# Reading a minibinder interface on a Vibrio diguanylate cyclase domain

The surface in question belongs to a diguanylate cyclase domain-containing protein from Vibrio. Its strands and an adjoining helix present hydrophobic side chains, bordered by loops rich in charged residues, and a helical minibinder of 67 residues lies across them. Every structure and every change in binding described here is computed, and none is measured.

Target sequence: KVLVMFIDLDHFKQINDSMGHFVGDEILKLSAQRLYQVARKTDLLARIGGDEFLLVIPDLPDNDTAKRVASSVLSAFNDPFVWNNHEFFLSSSVGMSVFPDDGDNAEQLLACADMAMYRAKQEGRDGCCFYNHNMN

Starting binder: MFEELAGLLDIVLENRGSVSRRNARRILNIVVRAMREGRIDRVKELRAEYNVRRVVREAADEAEAAQ

Predicted structure:
């Protein structure tokens, strides 16, 4: 199976508003570095837009593996970010969809992961959700 | 499709890991097709090659910024 994961940095706009875009860009760079340590060499990790990341696992053996990866992603933000003697606490909200269970093409899979991510945000952020058809 | 995937990964590398939603959709469609066709190992090979190139590019960018 293929796992599709959207990762959104909670409250990232507040960092940009308070510290400026240069600091925000450094936080994004540091976030990417932490996420690359979670991702395997065969996984796709890329940034979409200002504060969202896409992680694609091209050969997912089971949903328990997906849950473990999602836990590792959430935990990557447990340590504060440090810039110029300032500590920044940041969490993430994660939405997941699975091919073929949740769609037949990329558009459907991305839409499902987006809806799951929105659900994770509604449930209090700093968490993850799999897509399910009840989210429609 | 693997030539197209390699090209899309080149674009991601040139943009320091950033991808447009359109190109993300194109990449994911290729991954899905490869899974259907039993050729996912080819995707994993291209991704591993991309990661090597990414690390080299990041090291070069750090050296350039230090000048």
């Amino acid at each position: 199976k293929v796992l599709v994961m959207f990762i959104d940095l909670d409250h990232f706009k507040q960092i940009n508003d308070s510290m400026g875009h240069f600091v925000g860009d450094e936080i994004l760079k540091l976030s990417a570095q932490r996420l690359y340590q979670v991702a395997r060499k065969t996984d796709l990790l890329a940034r979409i837009g200002g504060d969202e990341f896409l992680l694609v696992i091209p050969d997912l053996p089971d949903n328990d593996t997906a849950k473990r990866v999602a836990s590792s992603v959430l935990s990557a933000f447990n340590d504060p970010f440090v810039w110029n003697n300032h500590e920044f606490f940041l969490s993430s909200s994660v939405g997941m969809s699975v091919f073929p269970d949740d769609g037949d093409n990329a558009e459907q899979l991305l839409a499902c992961a987006d809806m799951a991510m929105y659900r994770a945000k509604q449930e209090g952020r700093d968490g993850c959700c799999f897509y399910n058809h009840n989210m429609n | 499709m693997f030539e197209e995937l390699a090209g899309l990964l080149d674009i991601v590398l040139e943009n320091r890991g950033s991808v447009s939603r359109r190109n993300a959709r194109r990449i994911l469609n290729i991954v899905v097709r490869a899974m259907r066709e039993g050729r996912i190992d080819r995707v994993k090979e291209l991704r591993a090659e991309y990661n090597v190139r990414r690390v080299v590019r990041e090291a070069a960018d750090e050296a350039e910024a230090a000048q």

Each variant is built on the current lead, initially the starting binder, and is compared with it. Edits are always in the binder.

## 1. Val19→Ile

What does a slightly larger side chain do in the loop before helix 2?

Result: Val19→Ile is predicted to be tolerated, and the current lead stays. Like valine, isoleucine touches target Ala46 and forms a backbone hydrogen bond with target Arg47, but it loses target Ile48. The extra carbon brings no new partner.

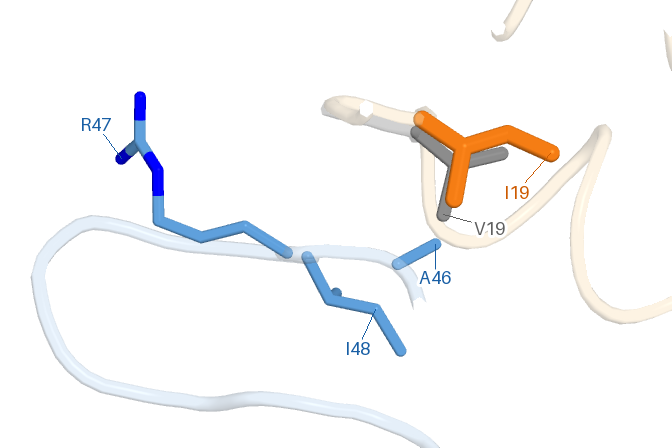
Val19→Ile beside target Ala46, Arg47 and Ile48, with the old side chain gray, the new one orange and target residues blue. Here and below, any dashes link polar atoms that lie close in one sampled model; the text counts only contacts that most of the models share.

## 2. Leu28→Phe and Arg36→Ala

How does helix 2 respond to a ring at one position and a shorter side chain at another?

Result: The pair is predicted to weaken binding greatly. Leu28 normally nestles among target Val4, Val56, Ala106, Leu109 and Leu110, while binder Arg36 lies against target Phe99 and hydrogen-bonds to the backbone of target Asp104. The variant has no reliable docked arrangement, so crowding by the ring and loss of the arginine both remain possible causes.

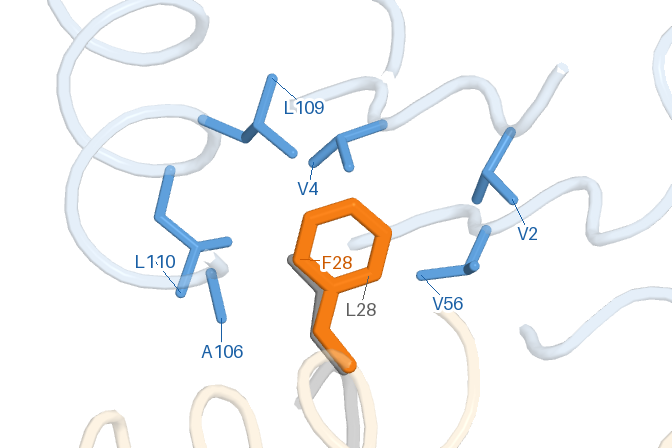
Leu28→Phe among target Val4, Val56, Ala106, Leu109 and Leu110.

## 3. Val32→Arg

Does a long, charged side chain suit this position in helix 2?

Result: Val32→Arg comes out behind in the prediction. Arginine keeps valine's contact with target Phe99, adds target Asn105 and hydrogen-bonds to the backbone of target Asp104. Binder Arg36 loses that same bond, so the newcomer may merely displace a neighbor while bringing charge to a hydrophobic spot.

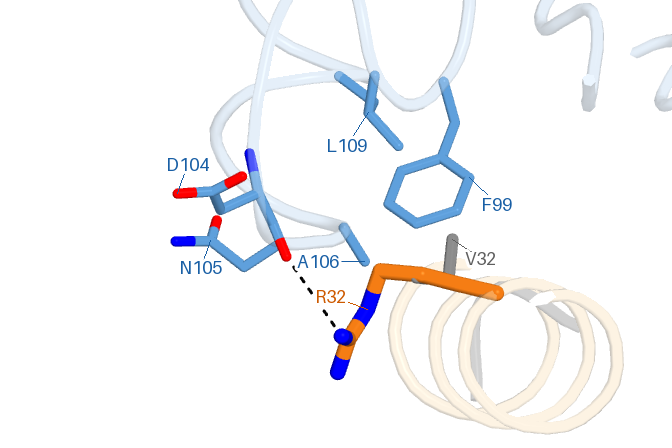
Val32→Arg near target Phe99, Asp104 and Asn105.

## 4. Val32→Leu

What if the same position grows but stays hydrophobic?

Result: Predicted binding is essentially unchanged. Leucine reaches beyond target Phe99 to Val2, Asn105 and Leu109, while binder Leu28 lets go of that same Leu109. Some of the packing seems simply to change hands.

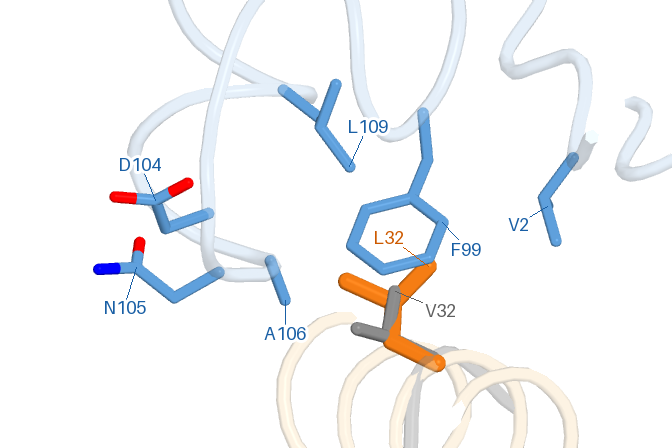
Val32→Leu near target Val2, Phe99, Asn105 and Leu109.

## 5. Arg25→His and Arg36→Phe

What happens when rings replace two arginines of helix 2?

Result: These edits are predicted to be damaging. His25 keeps the arginine's contacts with target Glu107 and Leu110 and adds Ala106. Phe36 makes no lasting contact, giving up target Phe99 and the bond to the Asp104 backbone. That loss is a plausible cause, though neither edit is tested alone.

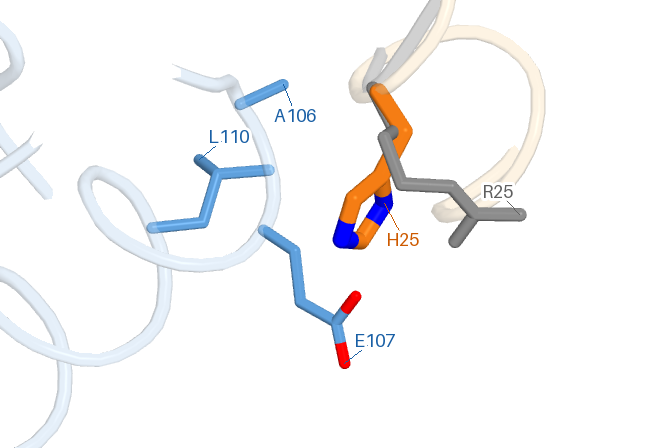
Arg25→His beside target Ala106, Glu107 and Leu110.

## 6. Leu28→Phe and Tyr50→Trp

How does the phenylalanine in helix 2 fare alongside a larger ring in helix 3?

Result: The variant falls far behind in the prediction. Tyr50 only grazes target Tyr36 in the current lead, whereas Leu28 fills a hydrophobic hollow. Again no dependable complex emerges. The edit shared with variant 2 casts suspicion on a ring at position 28, without proving it responsible.

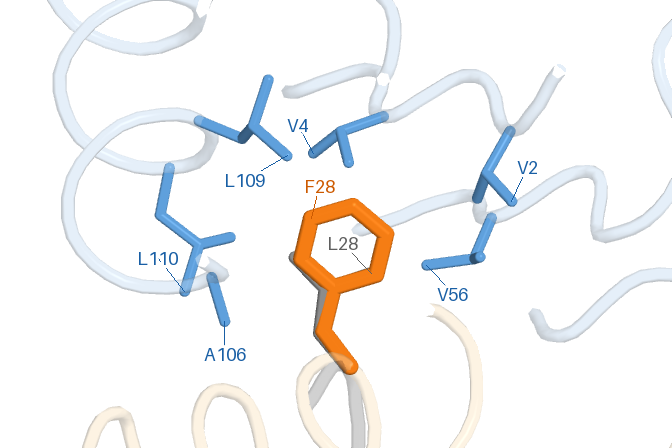
Leu28→Phe with target Val4, Val56, Ala106 and Leu109 around it.

## 7. Arg21→Tyr

Can an aromatic residue stand in for arginine at the start of helix 2?

Result: The swap is predicted to be tolerated. Arginine's salt bridge with target Glu52 and its contact with Ile48 give way to tyrosine packing against target Leu110. Binder Asn51 also parts from target Lys41. The bridge appears replaceable, perhaps because the new packing compensates.

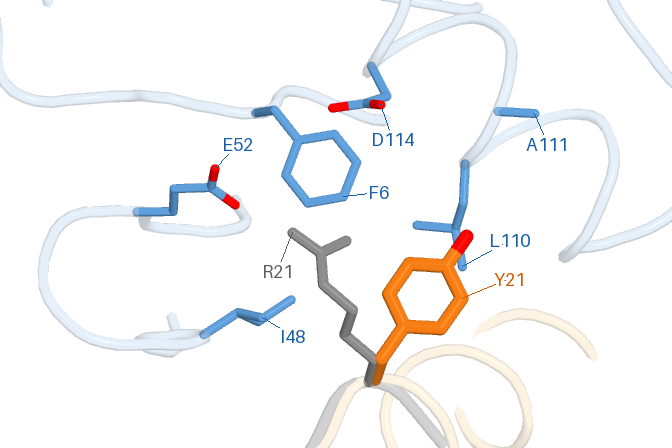
Arg21→Tyr near target Ile48, Glu52 and Leu110.

## 8. Arg54→Gln

What follows from removing this charge in helix 3?

Result: Arg54→Gln comes out level in the prediction. Glutamine rests on target Tyr36, as arginine does, and adds a hydrogen bond to it. Elsewhere, binder Asp41 sits close to the similarly charged target Asp59. A new hydrogen bond need not mean a net gain.

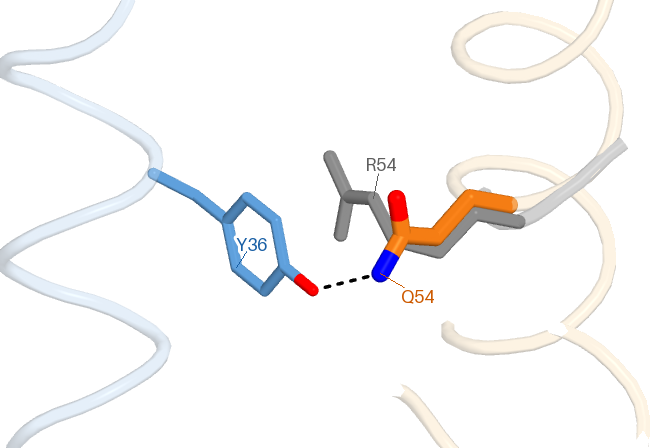
Arg54→Gln beside target Tyr36.

## 9. Ala48→Leu

Does more bulk at this small helix 3 residue matter?

Result: Little change in binding is predicted. Alanine only brushes target Lys41, while leucine lies against both Lys41 and Thr42. Binder Leu28 loses target Leu109. Covering this polar loop probably offers little hydrophobic reward.

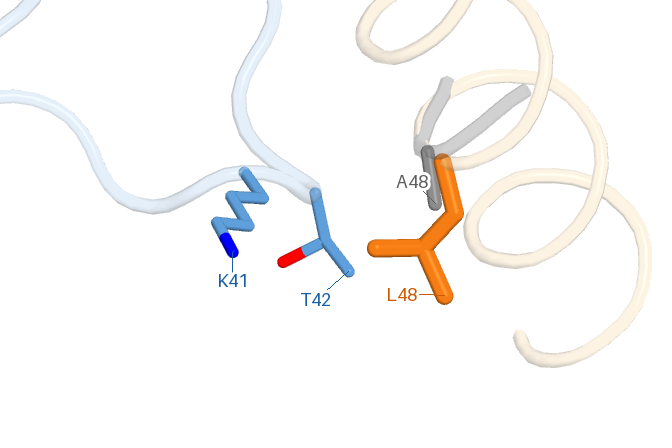
Ala48→Leu next to target Lys41 and Thr42.

## 10. Ile40→Phe and Arg54→Phe

How does helix 3 take two phenylalanines?

Result: Together they are predicted to be severely damaging. In the current lead, Ile40 rests on target Pro58 and Arg54 on target Tyr36. The variant cannot be placed on the target with any confidence, so contacts cannot say which ring causes the trouble.

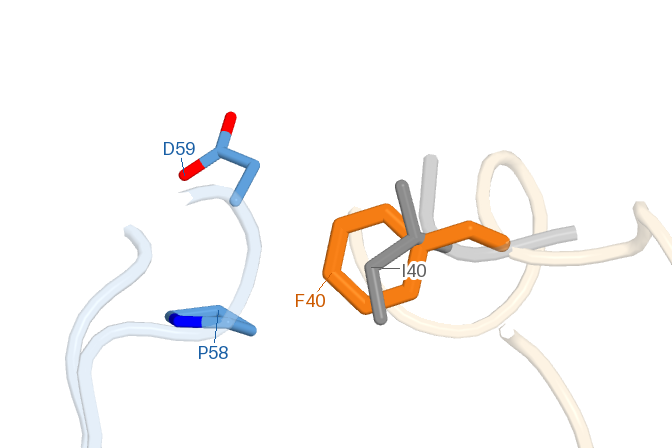
Ile40→Phe near target Pro58 and Asp59.

## 11. Arg25→Glu

What does reversing this charge in helix 2 do?

Result: The reversal is predicted to be tolerated. Glutamate stays on target Leu110 but leaves target Glu107, as like charges might. Binder Arg21 gains target Leu110 and loses its salt bridge with target Glu52. Positive charge seems optional at position 25.

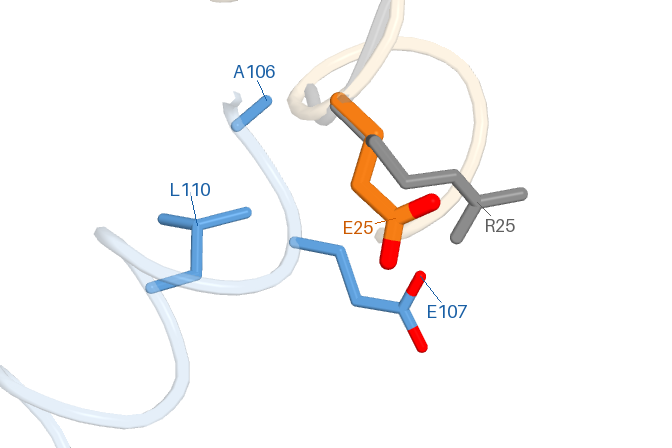
Arg25→Glu beside target Glu107 and Leu110.

## 12. Val12→Arg

How does an arginine fare in helix 1?

Result: Val12→Arg is predicted to weaken binding. Valine scarcely meets target Ala46, whereas arginine presses against it and hydrogen-bonds to the backbone of target Leu45. However, binder Ser18 loses its bond to target Arg47, binder Val19 leaves target Ile48, and binder Asp41 nears target Asp59. The long side chain may unsettle the neighboring loop.

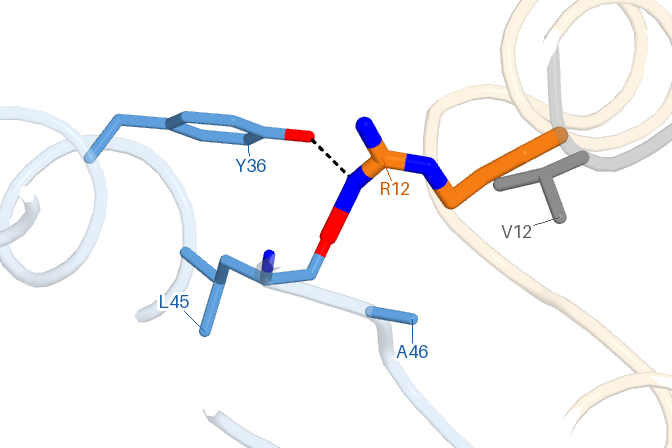
Val12→Arg near target Leu45 and Ala46.

## 13. Gly17→Trp and Leu28→Met

What comes of a large ring in the loop and a flexible side chain in helix 2?

Result: This pair comes out behind in the prediction. Trp17 keeps the backbone bond to target Arg47 and adds target Ala32 and Tyr36, but binder Ser18 loses its own bond to that arginine. Met28 retains target Val4, Val56 and Ala106 while losing Leu109 and Leu110. Either a disturbed loop or poorer packing could account for the decline.

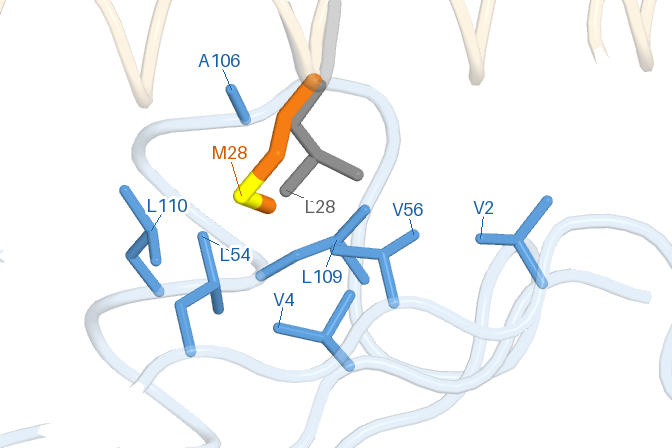
Leu28→Met among target Val4, Val56, Ala106, Leu109 and Leu110.

## 14. Val19→Ala and Ala48→Arg

What if the loop residue shrinks while a helix 3 residue grows?

Result: Predicted binding holds steady. Ala19 gives up target Ala46 and Ile48 but keeps the backbone bond to target Arg47, and binder Arg48 reaches target Thr42. Binder Met35 gains target Asp59, while binder Leu28 loses target Leu109. Position 19 may work mostly through its backbone, although the edits could offset each other.

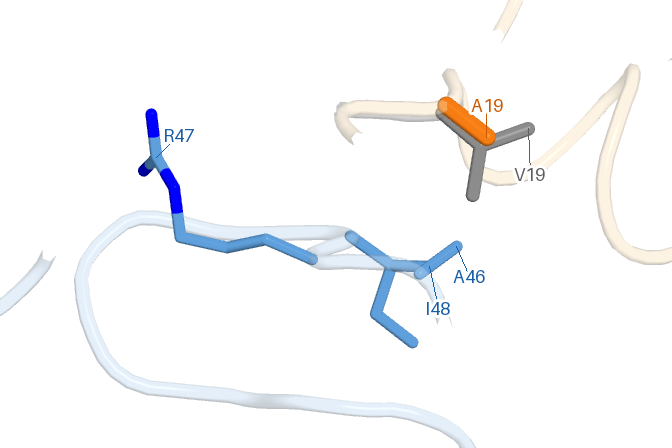
Val19→Ala beside target Ala46, Arg47 and Ile48.

## 15. Val32→Leu and Lys44→Glu

How does the leucine in helix 2 combine with a charge reversal in helix 3?

Result: The combination is predicted to be tolerated. Leu32 behaves as in variant 4, again taking target Leu109 from binder Leu28. Glu44 stays on target Thr42, but the lysine's salt bridge with target Asp59 becomes a meeting of like charges. The contacts do not explain why this costs so little.

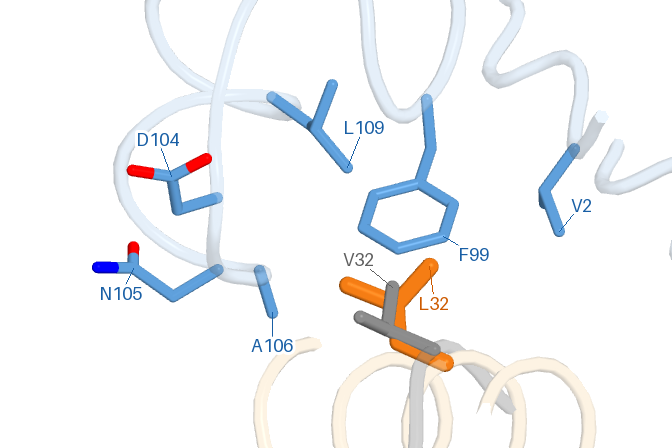
Val32→Leu with target Val2, Phe99, Asn105 and Leu109.

## 16. Met35→Lys

What does a positive charge do late in helix 2?

Result: Met35→Lys is predicted to strengthen binding, and this variant becomes the current lead. Lysine keeps methionine's packing against target Lys1, Val2 and Phe99 and adds a salt bridge with target Asp59, although binder Leu28 loses target Leu109. Its hydrocarbon stem probably does methionine's job while its charged tip finds a partner.

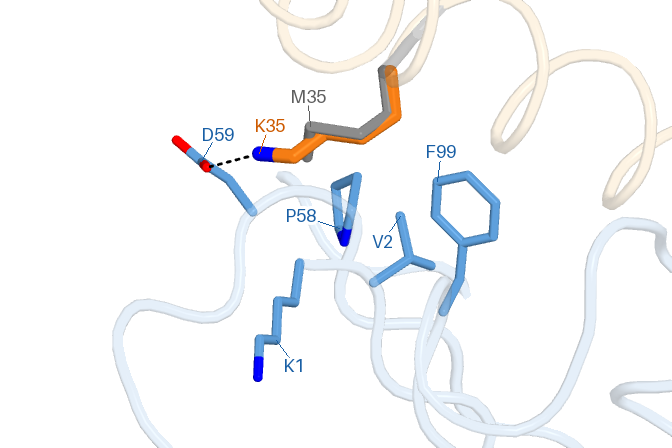
Met35→Lys near target Lys1, Val2, Asp59 and Phe99.

## 17. Val32→Leu

Does this leucine act differently with binder Lys35 a helical turn away?

Result: The variant draws level with the current lead in the prediction and is not kept. Leucine again extends from target Phe99 to Val2, Asn105 and Leu109. This time binder Leu28 has no Leu109 contact to lose, so shared packing cannot fully explain the lack of gain.

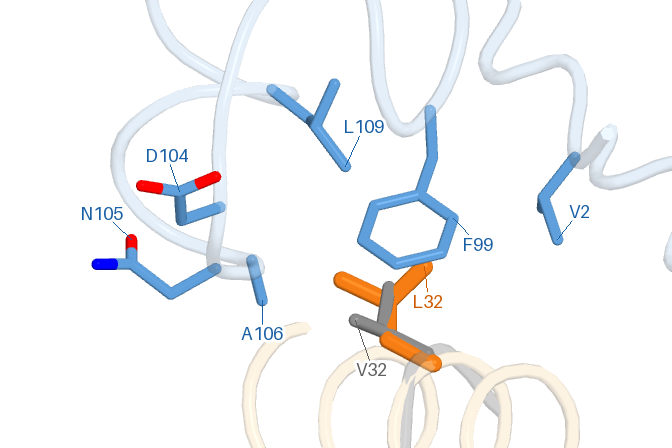
Val32→Leu beside target Val2, Phe99, Asn105 and Leu109.

## 18. Leu9→Pro and Arg54→His

What is the effect of proline in helix 1 together with histidine in helix 3?

Result: The pair is predicted to weaken binding sharply. His54 still rests on target Tyr36, while Pro9 loses leucine's faint touch on target Leu44. Binder Gly17 and Ser18 both lose their hydrogen bonds to target Arg47, though the serine still lies against it. Proline disrupts helices and may shift the loop that follows, but the histidine cannot be cleared.

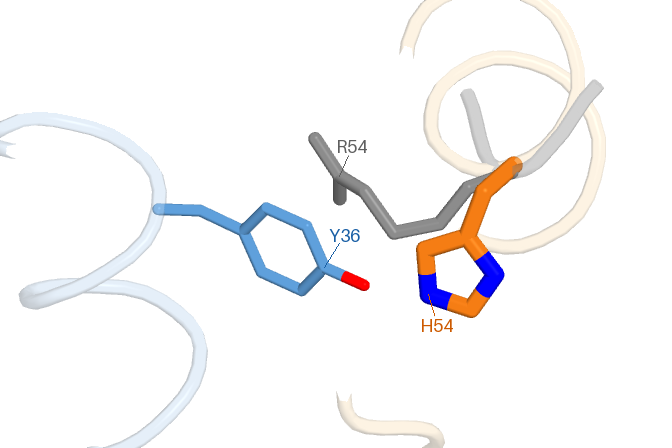
Arg54→His beside target Tyr36.

## 19. Val19→Ile and Arg47→Phe

How does isoleucine in the loop combine with phenylalanine in helix 3?

Result: The variant comes out far ahead in the prediction and becomes the current lead. Ile19 preserves all of valine's contacts. Binder Phe47 keeps the arginine's packing on target Thr42, Asp43 and Leu44, gives up a hydrogen bond to the Asp43 backbone and reaches target Pro58. Binder Leu9 and Ile27 settle onto target Leu44, binder Arg21 gains a salt bridge with target Asp114, and binder Leu28 leaves target Val56.

Val19→Ile alone makes little difference in variant 1, which points toward the ring and a fuller hydrophobic cluster around target Leu44. Still, Arg47→Phe is never tested alone, and the edits may cooperate.

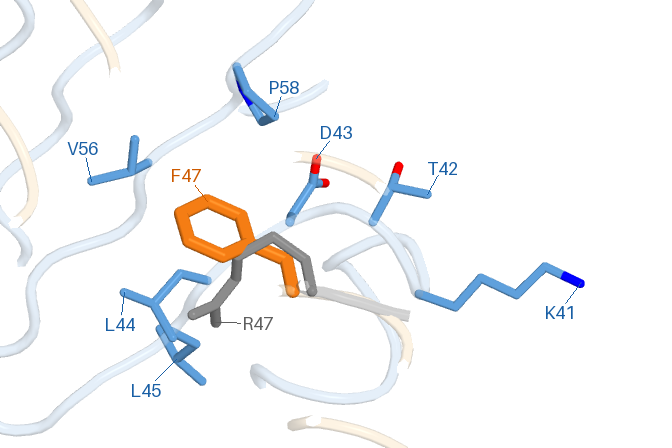
Arg47→Phe near target Thr42, Asp43, Leu44 and Pro58.

## What this target wants from a binder

The best design overall carries Val19→Ile, Met35→Lys and Arg47→Phe. It is predicted to bind far more strongly than the starting binder, with a confidently modelled interface.

Final binder: MFEELAGLLDIVLENRGSISRRNARRILNIVVRAKREGRIDRVKELFAEYNVRRVVREAADEAEAAQ

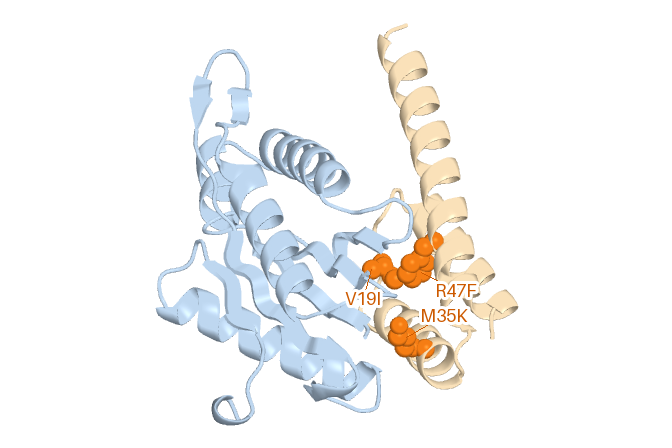
The whole final complex, with the target pale blue, the binder pale orange and side chains that differ from the start shown as orange spheres.

The predictions favor a hydrophobic center with modestly sized side chains on helix 2: leucine at binder position 28 against target Val4, Ala106, Leu109 and Leu110, and valine or leucine at 32 against target Phe99. On helix 3 they favor phenylalanine at 47, seen only together with Ile19, covering target Leu44 and Pro58.

Around that center, they favor lysine at binder position 35, which both packs and pairs with target Asp59. They also favor keeping binder Arg36 by target Phe99 and Asp104, and the binder loop at 17 to 19 hydrogen-bonded to target Arg47. Binder positions 21, 25, 44 and 48 appear more forgiving, and 54 accepts glutamine.

The predictions disfavor arginine at binder positions 12 and 32. On evidence from paired edits only, they also warn against replacing Leu28 or Arg36, against proline in helix 1, and against rings at 17, 40, 50 or 54. Added contacts alone often bring no predicted gain, and the favored edits add to the interface while preserving the packing their positions already provide.